# Refining a nanobody against a bacterial histidine kinase

Target, a bacterial histidine kinase (possibly a single domain): MKGRLLIVEDEPGIRNLLAQLFRAEGYETDVAVDGEEAIVYLQEAVYDLLLMDVNMPGRTGIEVLRHQDRIGRRVRTILMTALGEKEAMEEAKRLGVVAFFGKPFDIFELKKEVTVQISHDVSG

Starting nanobody: QLQLVESGGGLVQPGGSLRLSCAASGFTFSTLSIAWVRQPHGKGLEYIATISDDGRDTYYSDSVKGRFTISRDNAKNTLYLQMNSLKPEDTAMYYCARLKISSDGVKVYKGQGTQVTVSS

The two are predicted to dock like this:
Amino acid sequence: MKGRLLIVEDEPGIRNLLAQLFRAEGYETDVAVDGEEAIVYLQEAVYDLLLMDVNMPGRTGIEVLRHQDRIGRRVRTILMTALGEKEAMEEAKRLGVVAFFGKPFDIFELKKEVTVQISHDVSG
Amino acid sequence: QLQLVESGGGLVQPGGSLRLSCAASGFTFSTLSIAWVRQPHGKGLEYIATISDDGRDTYYSDSVKGRFTISRDNAKNTLYLQMNSLKPEDTAMYYCARLKISSDGVKVYKGQGTQVTVSS
Repeated sequence: MKGRLLIVEDEPGIRNLLAQLFRAEGYETDVAVDGEEAIVYLQEAVYDLLLMDVNMPGRTGIEVLRHQDRIGRRVRTILMTALGEKEAMEEAKRLGVVAFFGKPFDIFELKKEVTVQISHDVSG
Repeated sequence: QLQLVESGGGLVQPGGSLRLSCAASGFTFSTLSIAWVRQPHGKGLEYIATISDDGRDTYYSDSVKGRFTISRDNAKNTLYLQMNSLKPEDTAMYYCARLKISSDGVKVYKGQGTQVTVSS
């Protein structure tokens, strides 16, 4: 098994495409539709990597990360964002974000980054 | 100025084979990951196969795995889909496409398509 991923994305087309691709690559993959559902999954299981949209209704991706930091359960995260400000990116890095993908992006570039991050996690 | 032109579709009996081609122009093909997607009449797009820019990574949906093979020839700026053991449910318009994740969904940059019809 290559690793365990949580994908957090409110747009069904994106969520379904990402889940299909990472499951086909051999990752154990759960999906959450919003930040509240993401927090529930993160309480119930350990994930090697979180793939999360920042811009979601209700609890945003950054708010999920802040919550996890407050309870001492940071998780390595790739953020999918439309456009990042320097200060927001610096906060995200402090909260455990290891890579950023500004929308729009090519899905194969995200797949390559997941491979890198899972390999780094195993070696460390 | 990406242009993608699909060809090779047609009418075929169940169990038959077809080879689809996608000619690419107006960009540097060898730097792009490309996919085949299909759209059955009156239905949404189904993502069926993808291939990385250097051809070393491929992915297939469960519906076509083992029957379809994606490949590319970067010297000819051409993408291929070899379709074997065709079934009536493979009937669809087939497109080669770039897929991008955007703020409001998956963006599909595709050509005009080539029709595949699998029928007795």

Numbering runs sequentially along each chain and follows no antibody scheme. The target site combined helical residues, including Ile14, Leu17, Leu21 and Phe108, with a loop from Lys103 to Asp106. Its hydrophobic side chains were accompanied by polar ones, notably Gln20, Glu25 and Lys111. All structures and outcomes here reflect a model's reading of the interface, and none was measured at the bench.

A script chose the mutations, and each trial was compared with the baseline, the best design so far.

## 1. Ile34 to Met

Binder Ile34 had no persistent contact with the target. Changing it to Met left the prediction level, and the starting design remained the baseline. Met34 made no lasting contact either. Elsewhere, gains and losses may have cancelled: binder Ser33 gained a hydrogen bond to target Asp106, for example, while binder Arg98 lost its salt bridge there.

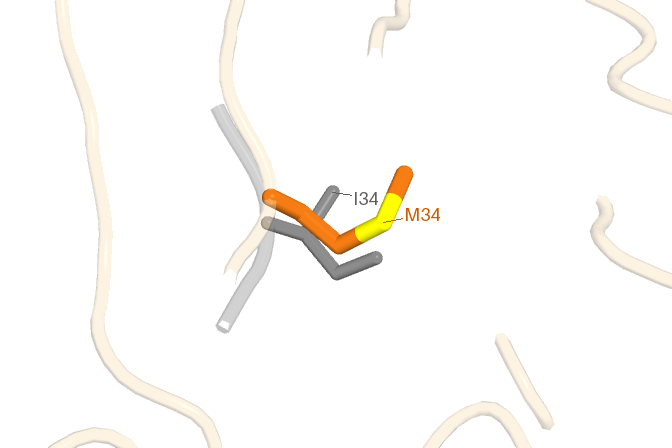
Ile34 to Met, with the old side chain gray and the new one orange; target residues, blue in close-ups, are too distant to appear. The close-ups each come from a single predicted structure, whose polar contacts are dashed; the description keeps to bonds found in a majority of the models.

## 2. Leu99 to Pro and Ile101 to Asn

Binder Leu99 only grazed the target, whereas Ile101 lay against target Ile14, Phe105 and Ile107 and made a backbone-to-backbone hydrogen bond with Phe105. The pair came out far behind in the prediction and was dropped. The variant could not be placed reliably. Proline may have distorted the loop, or polar asparagine may have suited the hydrophobic patch poorly.

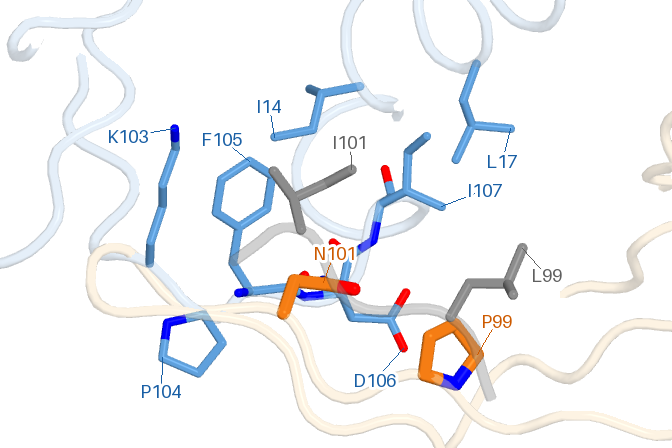
Leu99 to Pro and Ile101 to Asn, overlaid on the earlier pose, with target Ile14, Leu17 and Lys103 through Ile107.

## 3. Val106 to Ile

Binder Val106 rested against target Ile14 and Leu17. With Ile in its place, expected binding was about the same, so the baseline stood. The longer side chain also reached target Gly13, without evident benefit in this background.

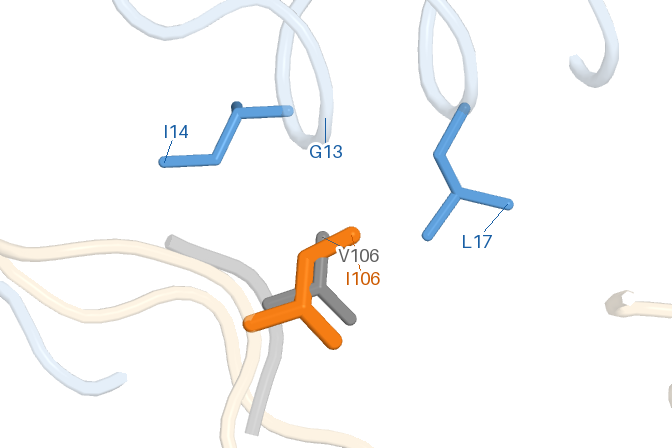
Val106 to Ile beside target Gly13, Ile14 and Leu17.

## 4. Lys100 to Leu and Ser102 to Gly

In the binder's CDR3 loop, Lys100 leaned on target Phe105, while Ser102 brushed target Ile14, Lys103 and Pro104. This variant came out ahead in the prediction and became the baseline.

Leu100 spread across target Pro104, Phe105 and Asp106, while Gly102 remained peripheral. A branched hydrocarbon plausibly fitted this surface better than a flexible, charged lysine. Glycine could also have eased the loop's conformation, so the credit belongs to the pair.

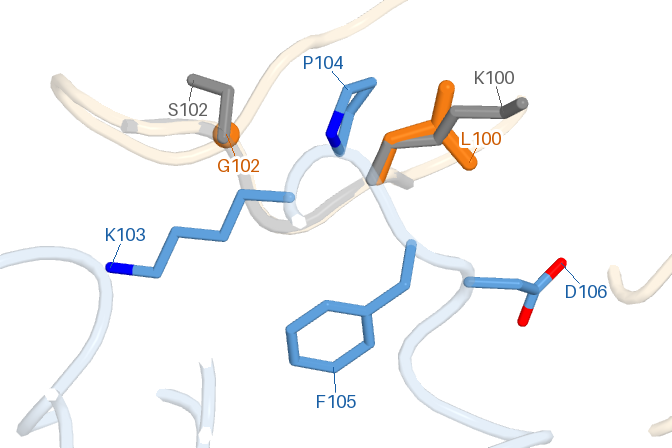
Lys100 to Leu and Ser102 to Gly along target Lys103 through Asp106.

## 5. Leu100 to Ile

Binder Leu100 covered target Pro104, Phe105 and Asp106. Its isomer Ile tied in the prediction, and Leu stayed. Ile100 kept Phe105 and Asp106 but gave up Pro104, while other binder contacts shifted around target Phe108. Either aliphatic shape appeared acceptable.

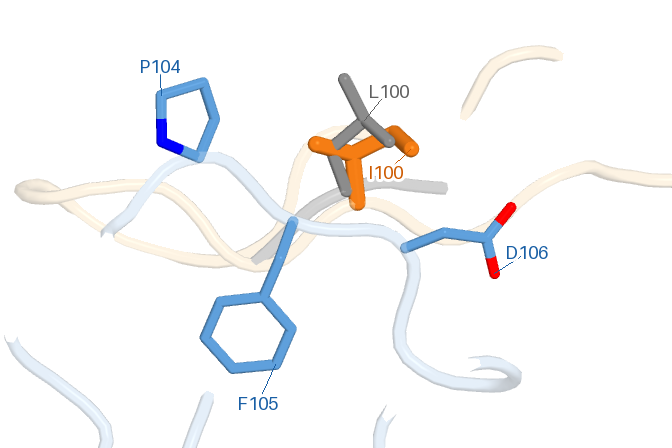
Leu100 to Ile with target Pro104, Phe105 and Asp106.

## 6. Asp104 to Tyr and Val106 to Ile

Binder Asp104 skimmed target Glu11, and binder Val106 met target Ile14 and Leu17. Predicted binding hardly moved, and neither mutation was kept. Both new side chains had the same partners as before, although binder Tyr59 gained a hydrogen bond to target Gln20. Removing a negative charge near Glu11 brought no evident gain, perhaps because the contact was so marginal.

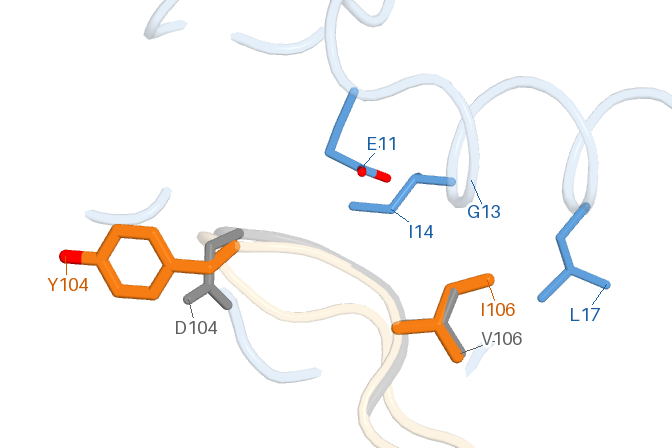
Asp104 to Tyr and Val106 to Ile near target Glu11, Gly13, Ile14 and Leu17.

## 7. Ile34 to Met, Tyr59 to Leu and Asp104 to Tyr

Of these binder residues, only Tyr59 was well engaged, contacting target Glu25, Phe108 and Lys111 and hydrogen bonding to the lysine. The triple mutant was expected to be a stronger binder, and all three mutations were carried forward.

Leu59 took different partners, target Gln20 and Leu21. Met34 still lacked a lasting contact, and Tyr104 only skimmed target Glu11. A better fit of leucine against the helix is the likeliest explanation, since the other mutations had appeared in neutral trials, but Leu59 was never tested alone.

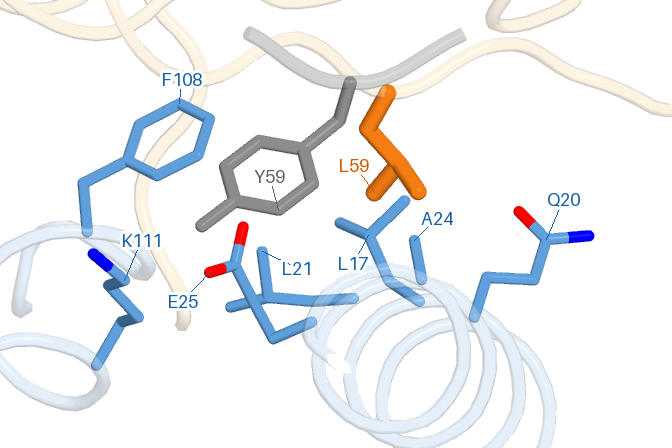
Tyr59 to Leu among target residues including Gln20, Leu21, Glu25, Phe108 and Lys111.

## 8. Ser33 to Asp and Val106 to Tyr

Binder Ser33 hydrogen bonded to target Asp106 and touched Phe108, while binder Val106 sat against target Ile14 and Leu17. The prediction put this variant far behind, and it was discarded.

Asp33 kept the Phe108 contact but replaced the hydrogen bond with a close approach of like charges. Tyr106 contacted target Gly13 and Leu17 but lost Ile14. Charge repulsion, an oversized ring or both could account for the drop.

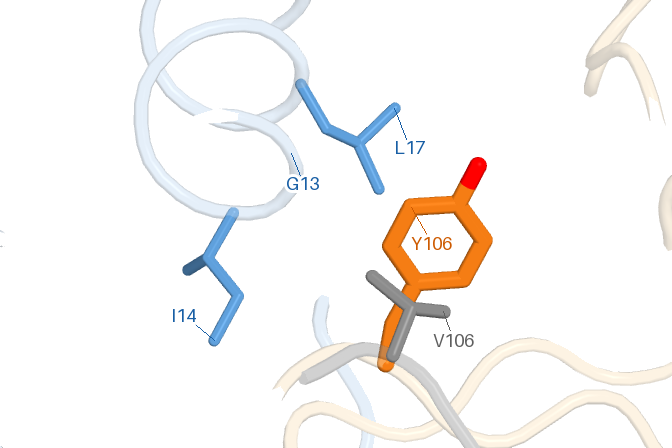
Val106 to Tyr beside target Gly13, Ile14 and Leu17.

## 9. Leu59 to Trp, Ile101 to Met and Ser103 to Tyr

Binder Leu59 contacted target Gln20 and Leu21, and binder Ile101 nestled among target Ile14, Phe105 and Ile107. Binder Ser103 just reached target Ala82 and Lys103. A much weaker binder was predicted, leaving the baseline unchanged.

Trp59 added target Ala24, Met101 added target Leu17 while keeping its backbone hydrogen bond, and Tyr103 settled against Ala82. Binder Leu100 lost target Pro104, but that loss had been tolerated in trial 5. The contacts do not explain so large a decline.

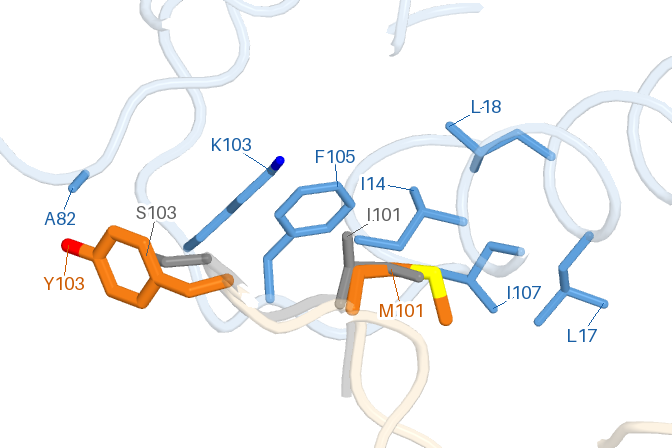
Ile101 to Met and Ser103 to Tyr with target residues including Ile14, Leu17, Ala82, Phe105 and Ile107.

## 10. Lys107 to Tyr

Binder Lys107 made only glancing contact with target Pro104. Tyr came out even in the prediction and was not adopted. Its ring lay more fully against the proline, but that extra packing seemed to matter little.

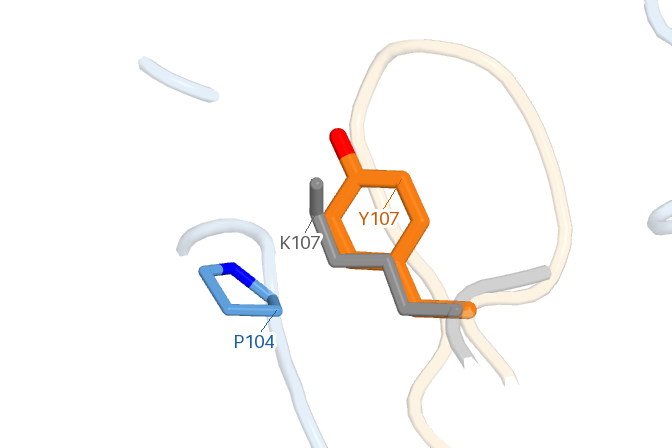
Lys107 to Tyr next to target Pro104.

## 11. Leu100 to Tyr and Ile101 to His

Together, binder Leu100 and Ile101 covered target Ile14 and the stretch from Pro104 to Ile107. The double mutant fell far behind in the prediction and was set aside. No dependable binding arrangement emerged. The rigid, more polar rings may have fitted poorly where aliphatic side chains had sat, though neither can be blamed individually.

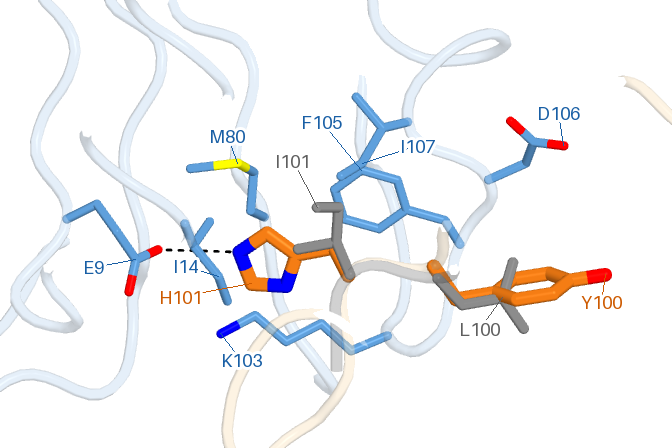
Leu100 to Tyr and Ile101 to His with target residues including Ile14, Phe105, Asp106 and Ile107.

## 12. Ser33 to Thr, Asp57 to Tyr and Leu59 to Tyr

Binder Ser33 engaged target Asp106 and Phe108, and binder Leu59 met target Gln20 and Leu21. Binder Asp57 touched target Phe108 and formed a salt bridge with Lys111, despite lying near the like-charged Glu25. Expected binding was much weaker, so the mutations were rejected.

Thr33 preserved the hydrogen bond to Asp106. Tyr57 retained Phe108 but lost the salt bridge, and Tyr59 contacted target Leu21 and Ala24, leaving Gln20. Losing the charge pair and undoing Leu59 were both plausible causes.

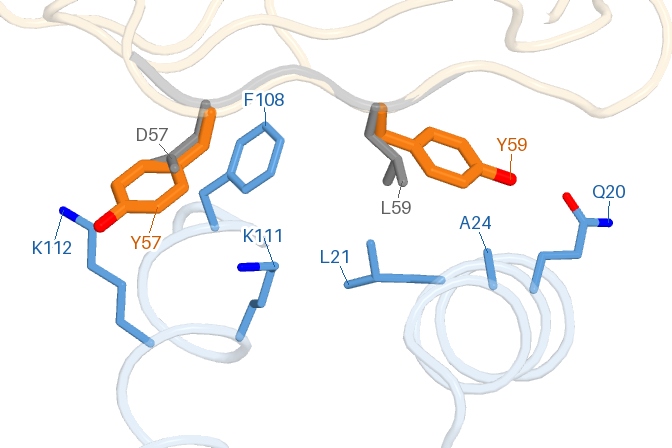
Asp57 to Tyr and Leu59 to Tyr, with the old binder overlaid on the new pose, near target Gln20, Leu21, Ala24, Phe108 and Lys111.

## 13. Leu100 to Gln

Binder Leu100 spanned target Pro104, Phe105 and Asp106. Gln came out behind in the prediction, and Leu was retained. Gln100 held only Pro104, and binder Asp57 lost its packing against target Lys111. Taken with the tolerated Ile, this suggested that nonpolar contact over Phe105 and Asp106 mattered more than reaching Pro104.

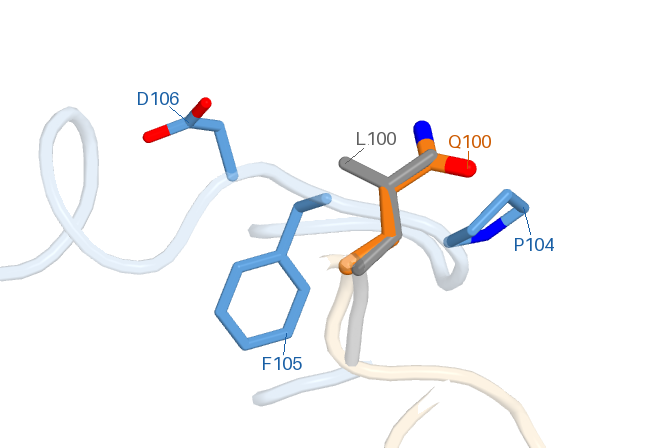
Leu100 to Gln with target Pro104, Phe105 and Asp106.

## 14. Val106 to Ile

Binder Val106 still lay against target Ile14 and Leu17. On this baseline, Ile was expected to give a stronger binder, and it was kept.

Ile106 added target Gly13, and binder Tyr60 gained a backbone hydrogen bond to target Gln20. The Gly13 contact had also appeared in trial 3 without benefit, and trial 6 had been neutral too. The gain therefore seemed to depend on the background, perhaps because the intervening mutations had subtly reseated the nanobody.

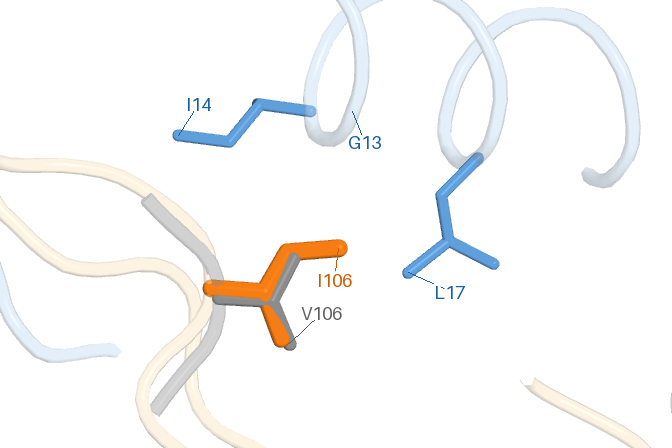
Val106 to Ile with target Gly13, Ile14 and Leu17.

## 15. Arg98 to Tyr

Binder Arg98 formed a salt bridge with target Asp106. The Tyr variant was predicted to be a weaker binder, so Arg stayed. Tyr98 found no lasting partner on the target, making the lost charge pair the likely cause.

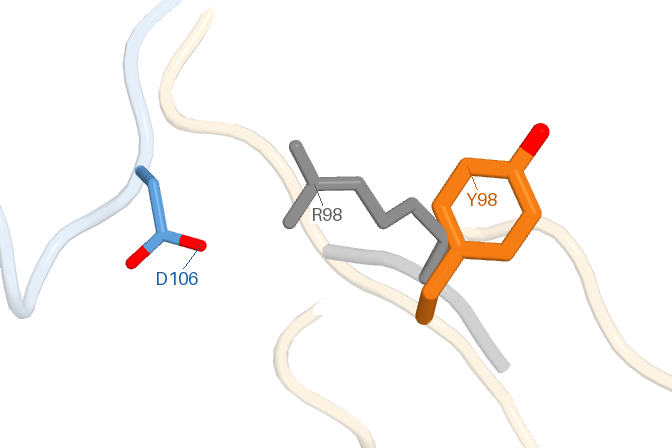
Arg98 to Tyr near target Asp106.

## The final design and what the target favors

The best design came from trial 14 and finished far ahead of the start in the prediction. It carried Ile34 to Met, Tyr59 to Leu, Lys100 to Leu, Ser102 to Gly, Asp104 to Tyr and Val106 to Ile, and its interface was modelled with confidence.

Final nanobody: QLQLVESGGGLVQPGGSLRLSCAASGFTFSTLSMAWVRQPHGKGLEYIATISDDGRDTLYSDSVKGRFTISRDNAKNTLYLQMNSLKPEDTAMYYCARLLIGSYGIKVYKGQGTQVTVSS

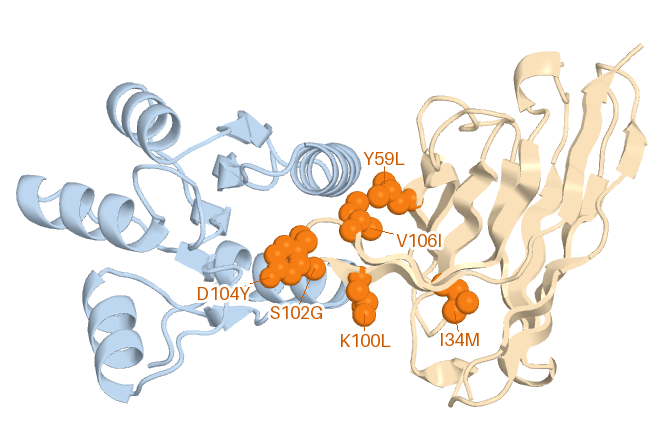
The final complex, with the target pale blue, the binder pale orange and side chains that differ from the start as orange spheres.

The predictions favored branched aliphatic side chains at the heart of the interface. Binder position 100 accepted Leu or Ile over target Phe105 and Asp106. Binder Ile101 joined target Ile14 and Phe105 and paired with the latter's backbone. Every variant replacing it fell far behind, although each carried other mutations. Along the target helix, binder Ile106 against Gly13, Ile14 and Leu17 was preferred in the final background, and binder Leu59 against Gln20 and Leu21 belonged to a favored combination.

Around this core, the favored designs kept complementary polar partners: binder Ser33 and Arg98 for target Asp106, and binder Asp57 for target Lys111. Small binder residues, including Thr50 and Ser52, surrounded target Phe108.

The predictions argued against a polar replacement for binder Leu100 and against giving up Arg98. Less certainly, because the mutations came in groups, they disfavored an acid facing target Asp106, the loss of binder Asp57, proline at binder position 99, and bulky aromatics at binder positions 59, 100 and 106.